# Designing a minibinder for a DUF2141 protein

The target is a DUF2141 domain-containing protein from Sphingomonadaceae.

Target sequence: MLLAAMAGSVGAAPALQPQPLLMGLEGLRSGKGQILVCVTRSPAHFPDCSHDPDKRHFAVPASAAPVGLGQLAPGIYAIAIIHDENGNGKLDTFAGIPREGVGFSRNPAIRFGAPSFRSASFSVGGGEVEQDIRLKYFL

Starting binder: ESLKERFEEAYERMTDEELRAFLEETGMSEEEFDEGYELYLDALENPSPEADGSFEFDWGGNGSPQQRLYMKFFFLFVYLLQ

Predicted structure:
Amino acid sequence: MLLAAMAGSVGAAPALQPQPLLMGLEGLRSGKGQILVCVTRSPAHFPDCSHDPDKRHFAVPASAAPVGLGQLAPGIYAIAIIHDENGNGKLDTFAGIPREGVGFSRNPAIRFGAPSFRSASFSVGGGEVEQDIRLKYFL
Amino acid sequence: ESLKERFEEAYERMTDEELRAFLEETGMSEEEFDEGYELYLDALENPSPEADGSFEFDWGGNGSPQQRLYMKFFFLFVYLLQ
């Protein structure tokens, strides 16, 4: 009976366990306001998380990076962020031009549209995941 | 220099190949582009409710047809300025 107790301490295989996600930020133009973060596994809801029932939606202080974004079940994810400098909880635009900083996981090149889910996607399931996201400002 | 002037200057350097790529990748016809170009120039010069937006975690996906058009021209603008 005592030998069975030692065998009971073996954990689940790493590929099946939730993994921590860390986010670092590069190119912040200020420490003001907050970073609005959307983590999604749904290509149909990237970069627009507003209707994703499984979205992970965070607001973190812009000065707090790098930050933990929680534990994620194994899968393919993408991240979109907004540097909400005025704190209104939204991406403000003028003639379609973001007034605020934006970024995407894997820092994909931006051509004639928002990055695709595929271009921003990364795998979770092989241990801790970190995404260092570069903010881009247009105004 | 105004945003309109900056966009016009960038647009003048645009090649026919770049225009074809933009139309193909956005699904925009040449007619839609010609009309949209004039609307976008006006939006860059004349602030209005239709030209401004505030979107939760999107790039204008929940916006009006005009706001979605502005986002396409914005991405062209960014591309041409690089």

All structures here are computed rather than measured, so every effect on binding is a prediction.

## Trial 1: F22L + P47R + F57L + F75M

Binder F22 touches target F112, binder P47 touches target F94, F57 sits among target L36–C38 and I82, and F75 lies against target I110 and F112–A114. What does F22L + P47R + F57L + F75M do?

Predicted affinity falls sharply, and the binder's placement becomes uncertain. Removing three aromatic rings probably weakens packing, though no single replacement can be blamed.

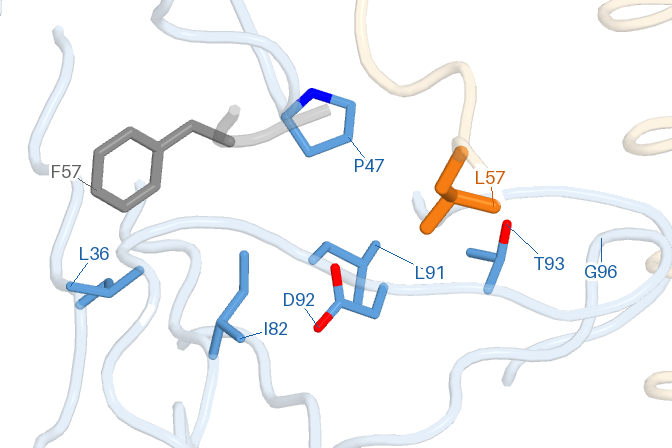
F57L, overlaid on the incumbent's pose, has the old side chain in gray, the new in orange and target residues, including L36, I82 and L91, in blue. Only one of the repeated predictions is pictured each time, with dashes for its possible hydrogen bonds; the description keeps to bonds found in a majority of the models.

## Trial 2: F75I

What happens with F75I alone, at the ring lying against target I110 and F112–A114?

Predicted binding is greatly reduced, with no reliable pose. A shorter, branched side chain may be unable to cover this loop as a flat ring does.

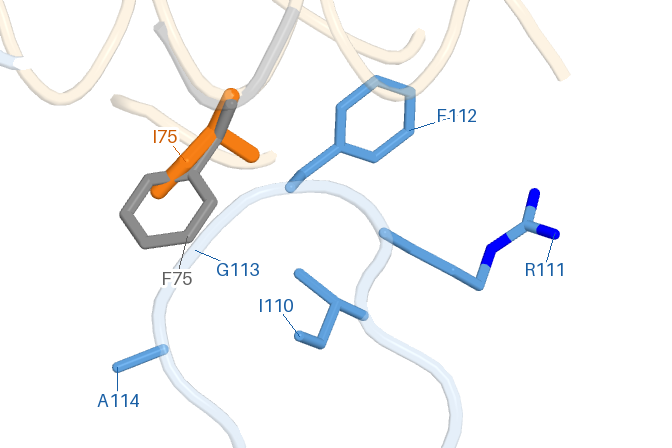
F75I is shown beside target I110–A114.

## Trial 3: G53Y

G53, in the binder's strand, hydrogen-bonds through its backbone to target T93. How does G53Y fare?

It is predicted to be harmless, but is not adopted. The hydrogen bonds persist, and the ring adds no steady contact.

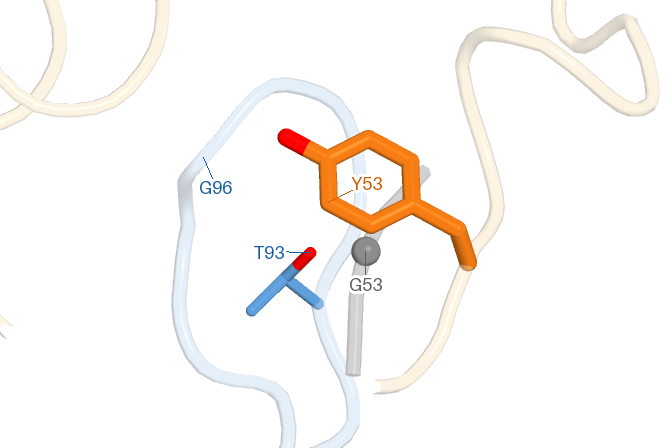
G53Y appears with target T93 and G96.

## Trial 4: F55N

Further along that strand, F55 pairs its backbone with target L91 and rests against target T93. What follows from F55N?

Predicted binding is essentially unchanged, and the incumbent stays. N55 loses the T93 contact but keeps the backbone bond, suggesting that the ring is dispensable.

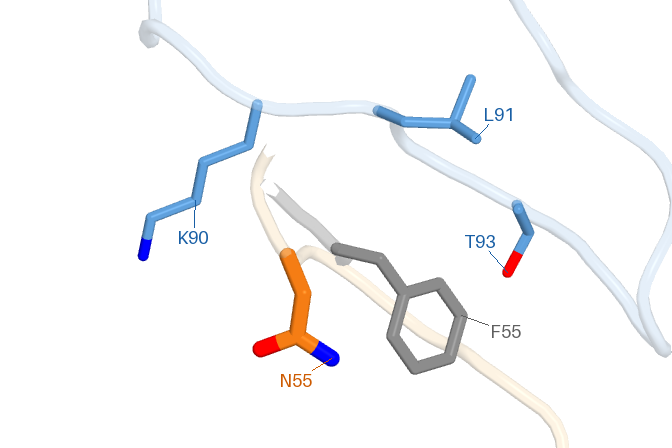
F55N is shown with target K90, L91 and T93.

## Trial 5: Y40I + Y70V + F75Y + L76K

Binder Y40 and Y70 touch target A95, with Y40 also hydrogen-bonding to its backbone, while binder F75 and L76 meet target F112. What is the effect of Y40I + Y70V + F75Y + L76K?

The modelled interface deteriorates severely, leaving the new contacts uncertain. Losing the Y40 hydroxyl and placing a charge beside F112 are both plausible causes.

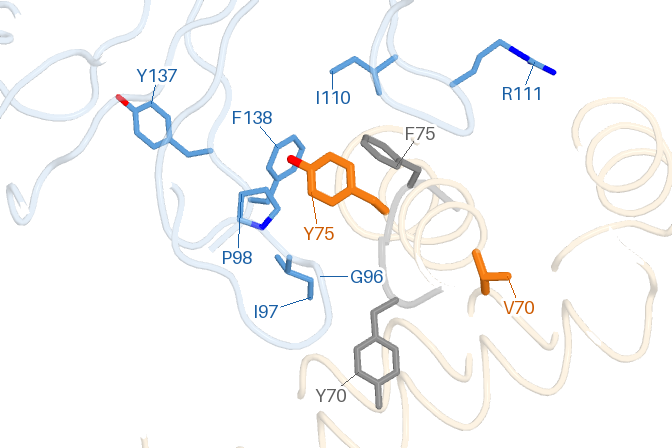
F75Y and Y70V are overlaid on the incumbent's pose near target G96–P98, I110 and F138.

## Trial 6: T26F + F57M + D58R + W59I

Binder T26 grazes target F112. In the binder's loop, F57 meets target L36–C38, D58 sits near the like-charged target D48, and W59 touches target P47, V102 and F104. How does T26F + F57M + D58R + W59I fare?

The set is predicted to diminish binding, and no dependable pose emerges. Any relief of charge repulsion may be outweighed by losing two rings from a hydrophobic patch.

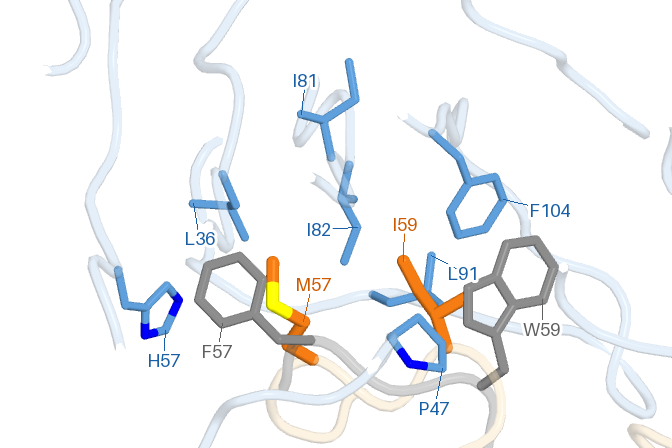
F57M and W59I appear among target L36, P47, I82 and F104.

## Trial 7: F55V

Binder F55 bonds to the target L91 backbone and touches target T93. What does F55V do?

Predicted affinity holds roughly level, so the incumbent remains. Valine keeps the bond and leans on L91, again suggesting that backbone pairing matters more here than the side chain.

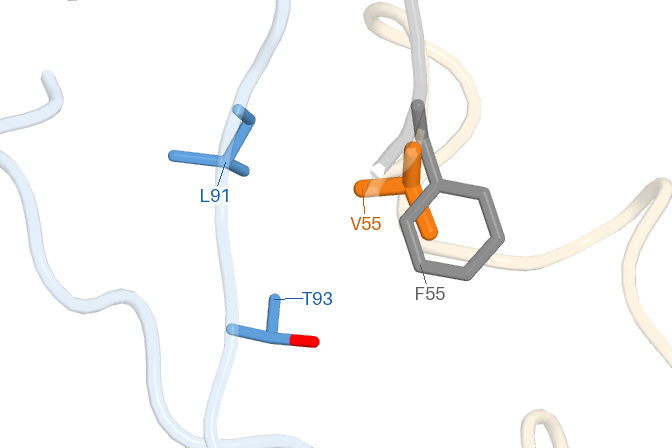
F55V is drawn with target L91 and T93.

## Trial 8: F74L

F74, on the binder's fourth helix, nestles against target G96–P98 and F138. What comes of F74L?

The replacement is predicted to be very harmful, and the binder cannot be placed reliably. Leucine is hydrophobic too, but probably lacks the reach to bridge these two target segments.

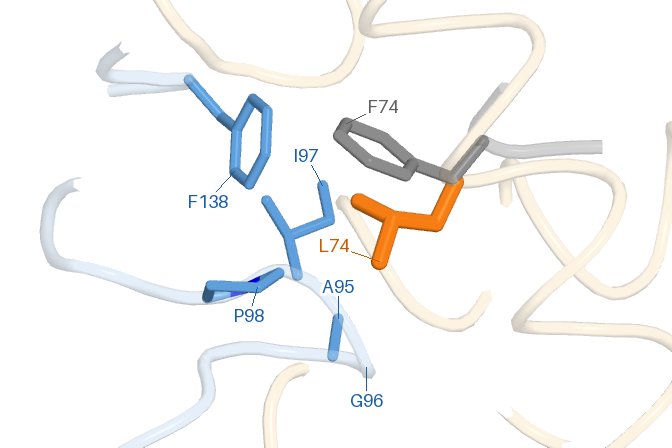
F74L is shown with target A95–P98 and F138.

## Trial 9: F75L

How does F75L affect the helix position that covers target I110 and F112–A114?

Predicted affinity falls. Leucine still touches target F112 and G113 but loses I110 and A114, supporting the idea that this loop needs a broad side chain.

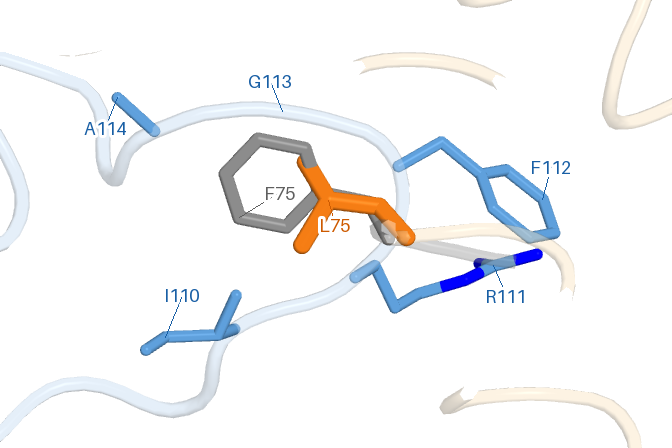
F75L appears beside target I110–A114.

## Trial 10: L76Y

Neighboring binder L76 also rests against target F112. What does L76Y do?

Predicted binding is reduced, and the pose is uncertain. Tyrosine may be too bulky where several binder side chains already surround F112.

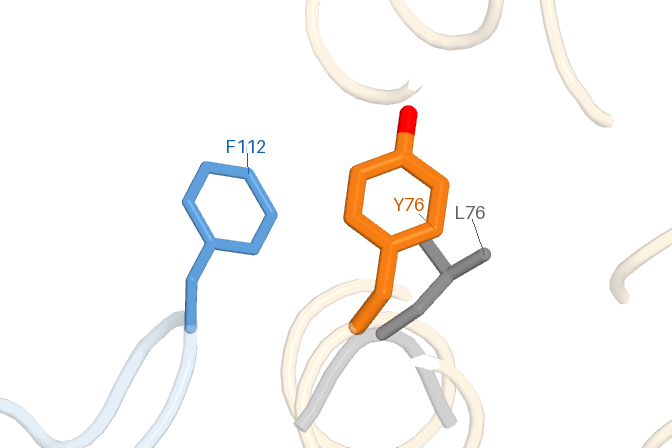
L76Y is drawn with target F112.

## Trial 11: L44V + S54H + D58I + F75S

Binder L44 brushes target F94, A95 and I97, S54 hydrogen-bonds to target D92, D58 touches target D48, and F75 covers the target's F112 loop. What follows from L44V + S54H + D58I + F75S?

Predicted affinity falls steeply, without a trustworthy pose. Small, polar serine at 75 is a likely contributor, given the single replacements there.

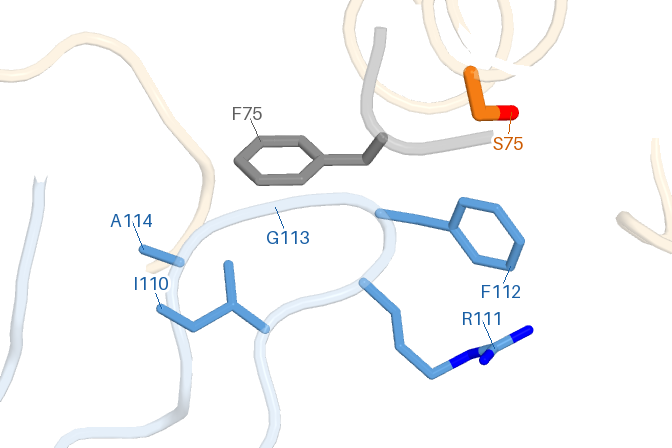
F75S is shown beside target I110–A114.

## Trial 12: D52Q + E56S + F57V

Binder D52 forms a salt bridge with target R99, E56 grazes target S50, and F57 sits among target L36–C38 and I82. How does D52Q + E56S + F57V fare?

The modelled interface deteriorates. The binder shifts, V57 meets target P98 instead, and the salt bridge and the hydrogen bonds to target A95 disappear. Valine may be too small to anchor the loop.

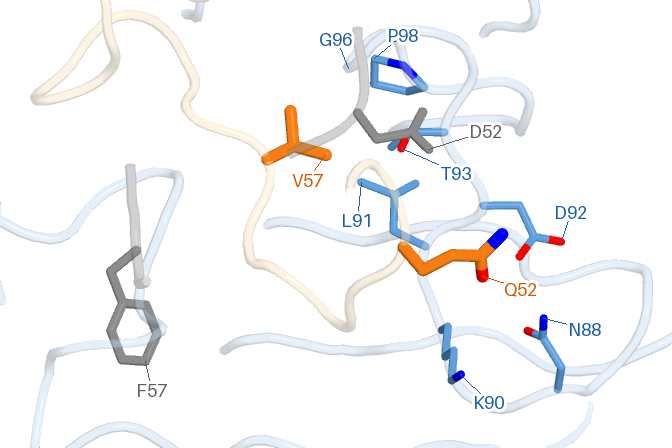
F57V and D52Q appear near target L91, T93 and P98, with the old binder overlaid on the new pose.

## Trial 13: F22M + S54Y + F55I

Binder F22 touches target F112, S54 hydrogen-bonds to target D92, and F55 pairs with target L91. What does F22M + S54Y + F55I do?

It is predicted to be harmful. M22 and I55 keep their partners, but Y54 trades the D92 bond for contact with target K90, which may explain the decline.

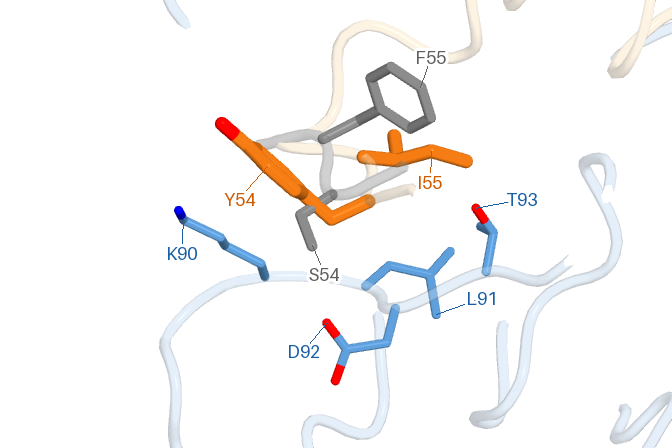
F55I and S54Y are shown along target K90–T93.

## Trial 14: A21Q + Y40H + E56Q + F74L

Binder A21 skims target R111 and F112, Y40 bonds to target A95, E56 grazes target S50, and F74 bridges target G96–P98 and F138. What comes of A21Q + Y40H + E56Q + F74L?

Predicted binding is sharply reduced, and the binder's position is unresolved. F74L did similar damage alone and could account for this.

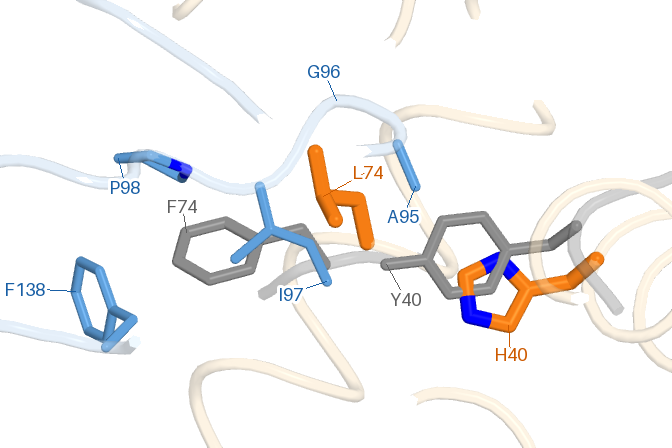
F74L and Y40H appear with target A95–P98 and F138.

## Trial 15: G53A

Binder G53 holds target T93 through backbone hydrogen bonds. What is the effect of G53A?

Predicted affinity rises greatly, making this the new incumbent. The T93 bonds remain, while new hydrogen bonds join binder D58 to target S50 and the backbones of binder W59 and G61 to target D48. Alanine may steady the strand without adding much bulk. Tyrosine gave no such gain, and the local contacts do not explain the difference.

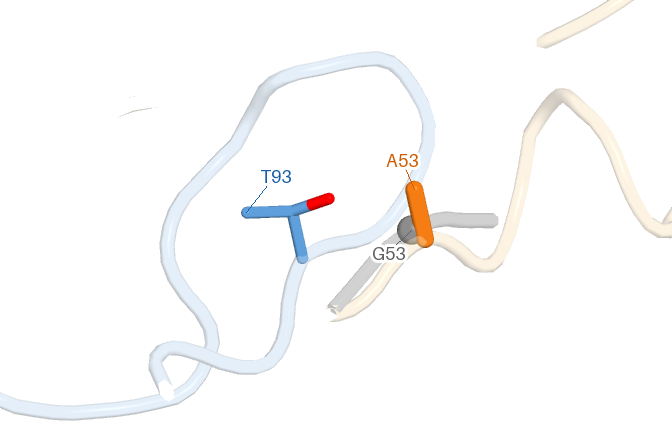
G53A is drawn with target T93.

## Trial 16: F55Y + W59F + Q66R + F75W

In the binder, F55 touches target T93, W59 meets target P47, L91, V102 and F104, Q66 has no lasting contact, and F75 covers the target's F112 loop. How does F55Y + W59F + Q66R + F75W fare?

Predicted binding is improved, and all four replacements carry forward. F59 additionally reaches target A80 and I82, while W75 holds target I110, G113 and A114. Y55 keeps its contacts and R66 stays free. The smaller ring at 59 may fit more snugly, but its contribution is not isolated.

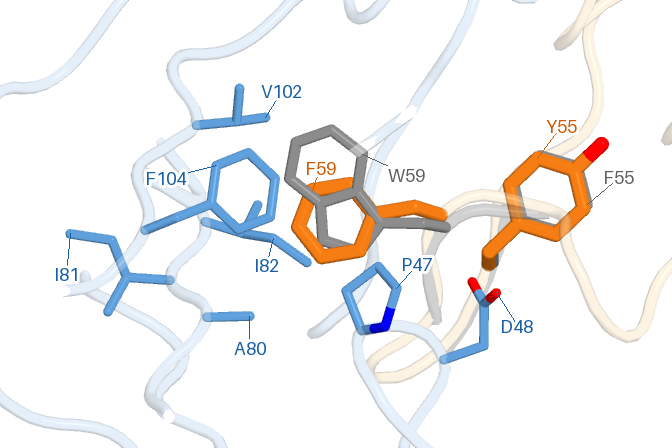
W59F and F55Y are shown with target P47, A80, I82, V102 and F104.

## Trial 17: A53L

Binder A53 pairs its backbone with target T93. What does A53L do?

It is predicted to diminish binding greatly. The T93 bonds survive, but nearby contacts rearrange, and binder A51 loses a backbone bond to target G96. Like tyrosine, leucine may be too large to offer alanine's advantage.

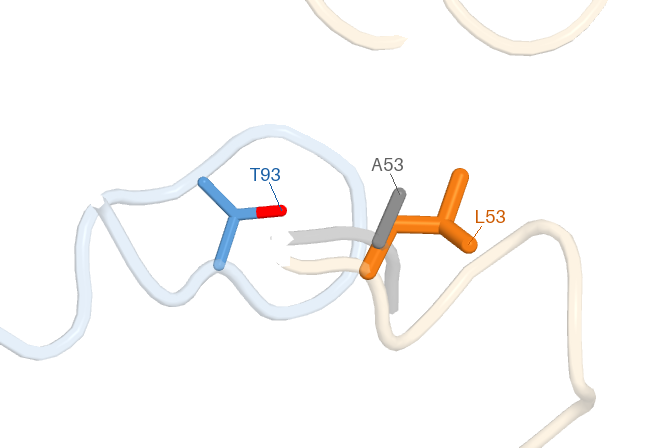
A53L appears beside target T93.

## Trial 18: Y55W + N62Y + Q82I

Binder Y55 touches target T93, while binder N62 and Q82 hydrogen-bond to the target backbone at D48 and I110, respectively. What follows from Y55W + N62Y + Q82I?

The modelled interface deteriorates markedly. W55 loses the T93 contact, Y62 lies against target D48 and H51, and I82 meets target F138. The new packing probably fails to repay the lost hydrogen bonds.

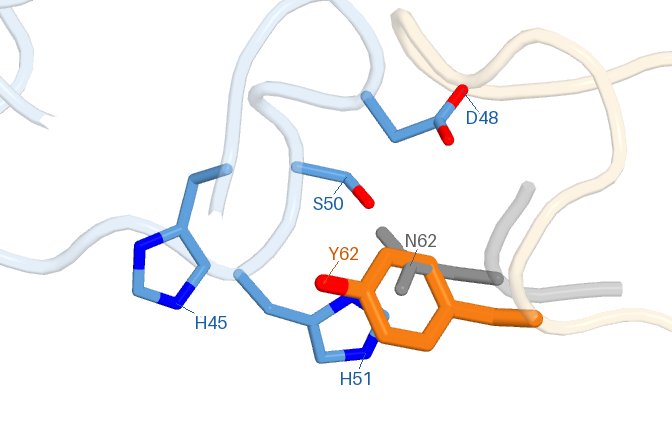
N62Y is shown with target H45, D48, S50 and H51.

## Trial 19: D52Y + E56N + V78A

Binder D52 now touches target F94 and bonds to target A95, E56 meets target K90, and V78 rests on target F138. How does D52Y + E56N + V78A fare?

The set is predicted to boost binding and joins the incumbent. Y52 lies against target F94 and R99, N56 makes only glancing contacts, and A78 touches target I110 and F138. A ring suits phenylalanine and arginine neighbors, and alanine may let the helix settle closer, though neither can be credited alone.

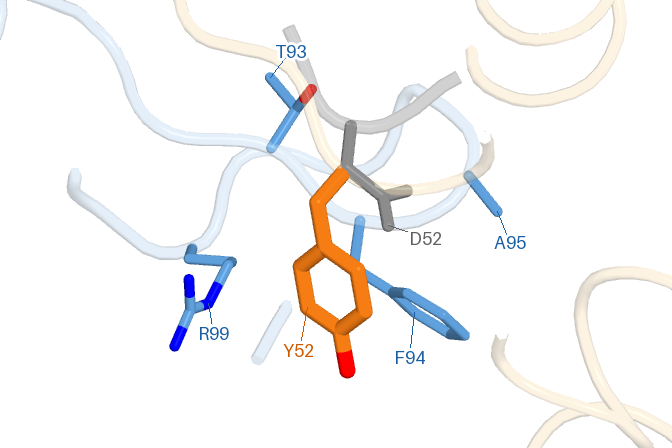
D52Y appears with target T93–A95 and R99.

## What this target wants from a binder

The best design carries D52Y + G53A + F55Y + E56N + W59F + Q66R + F75W + V78A, and its predicted binding is greatly improved over the start.

Final binder: ESLKERFEEAYERMTDEELRAFLEETGMSEEEFDEGYELYLDALENPSPEAYASYNFDFGGNGSPRQRLYMKFFWLFAYLLQ

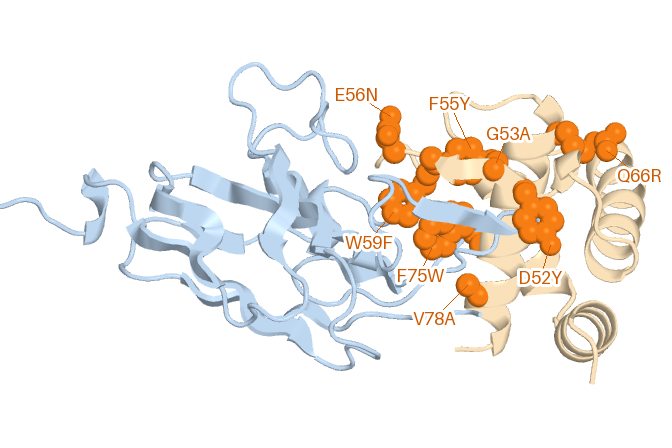
The final complex shows the target in pale blue, the binder in pale orange and the changed side chains as orange spheres.

The predictions favor aromatic anchors on the binder's helix: phenylalanine at 74 against target G96–P98 and F138, and phenylalanine or tryptophan at 75 across target I110–A114. Leucine at binder 76 is preferred to tyrosine beside target F112. In the binder's loop, rings at 57 and 59 appear to suit the hydrophobic patch around target L36, I82 and F104, although that evidence comes from combined replacements.

They also favor a binder strand paired with the target backbone at L91–T93, with alanine at 53 and probably serine at 54 to bond with target D92. Binder position 55 is tolerant, and 52 can do without its salt bridge.

The predictions argue against aliphatic side chains at binder 74 and 75 and bulky ones in place of A53. More tentatively, they discourage giving up the hydrogen bonds of binder Y40, N62 and Q82.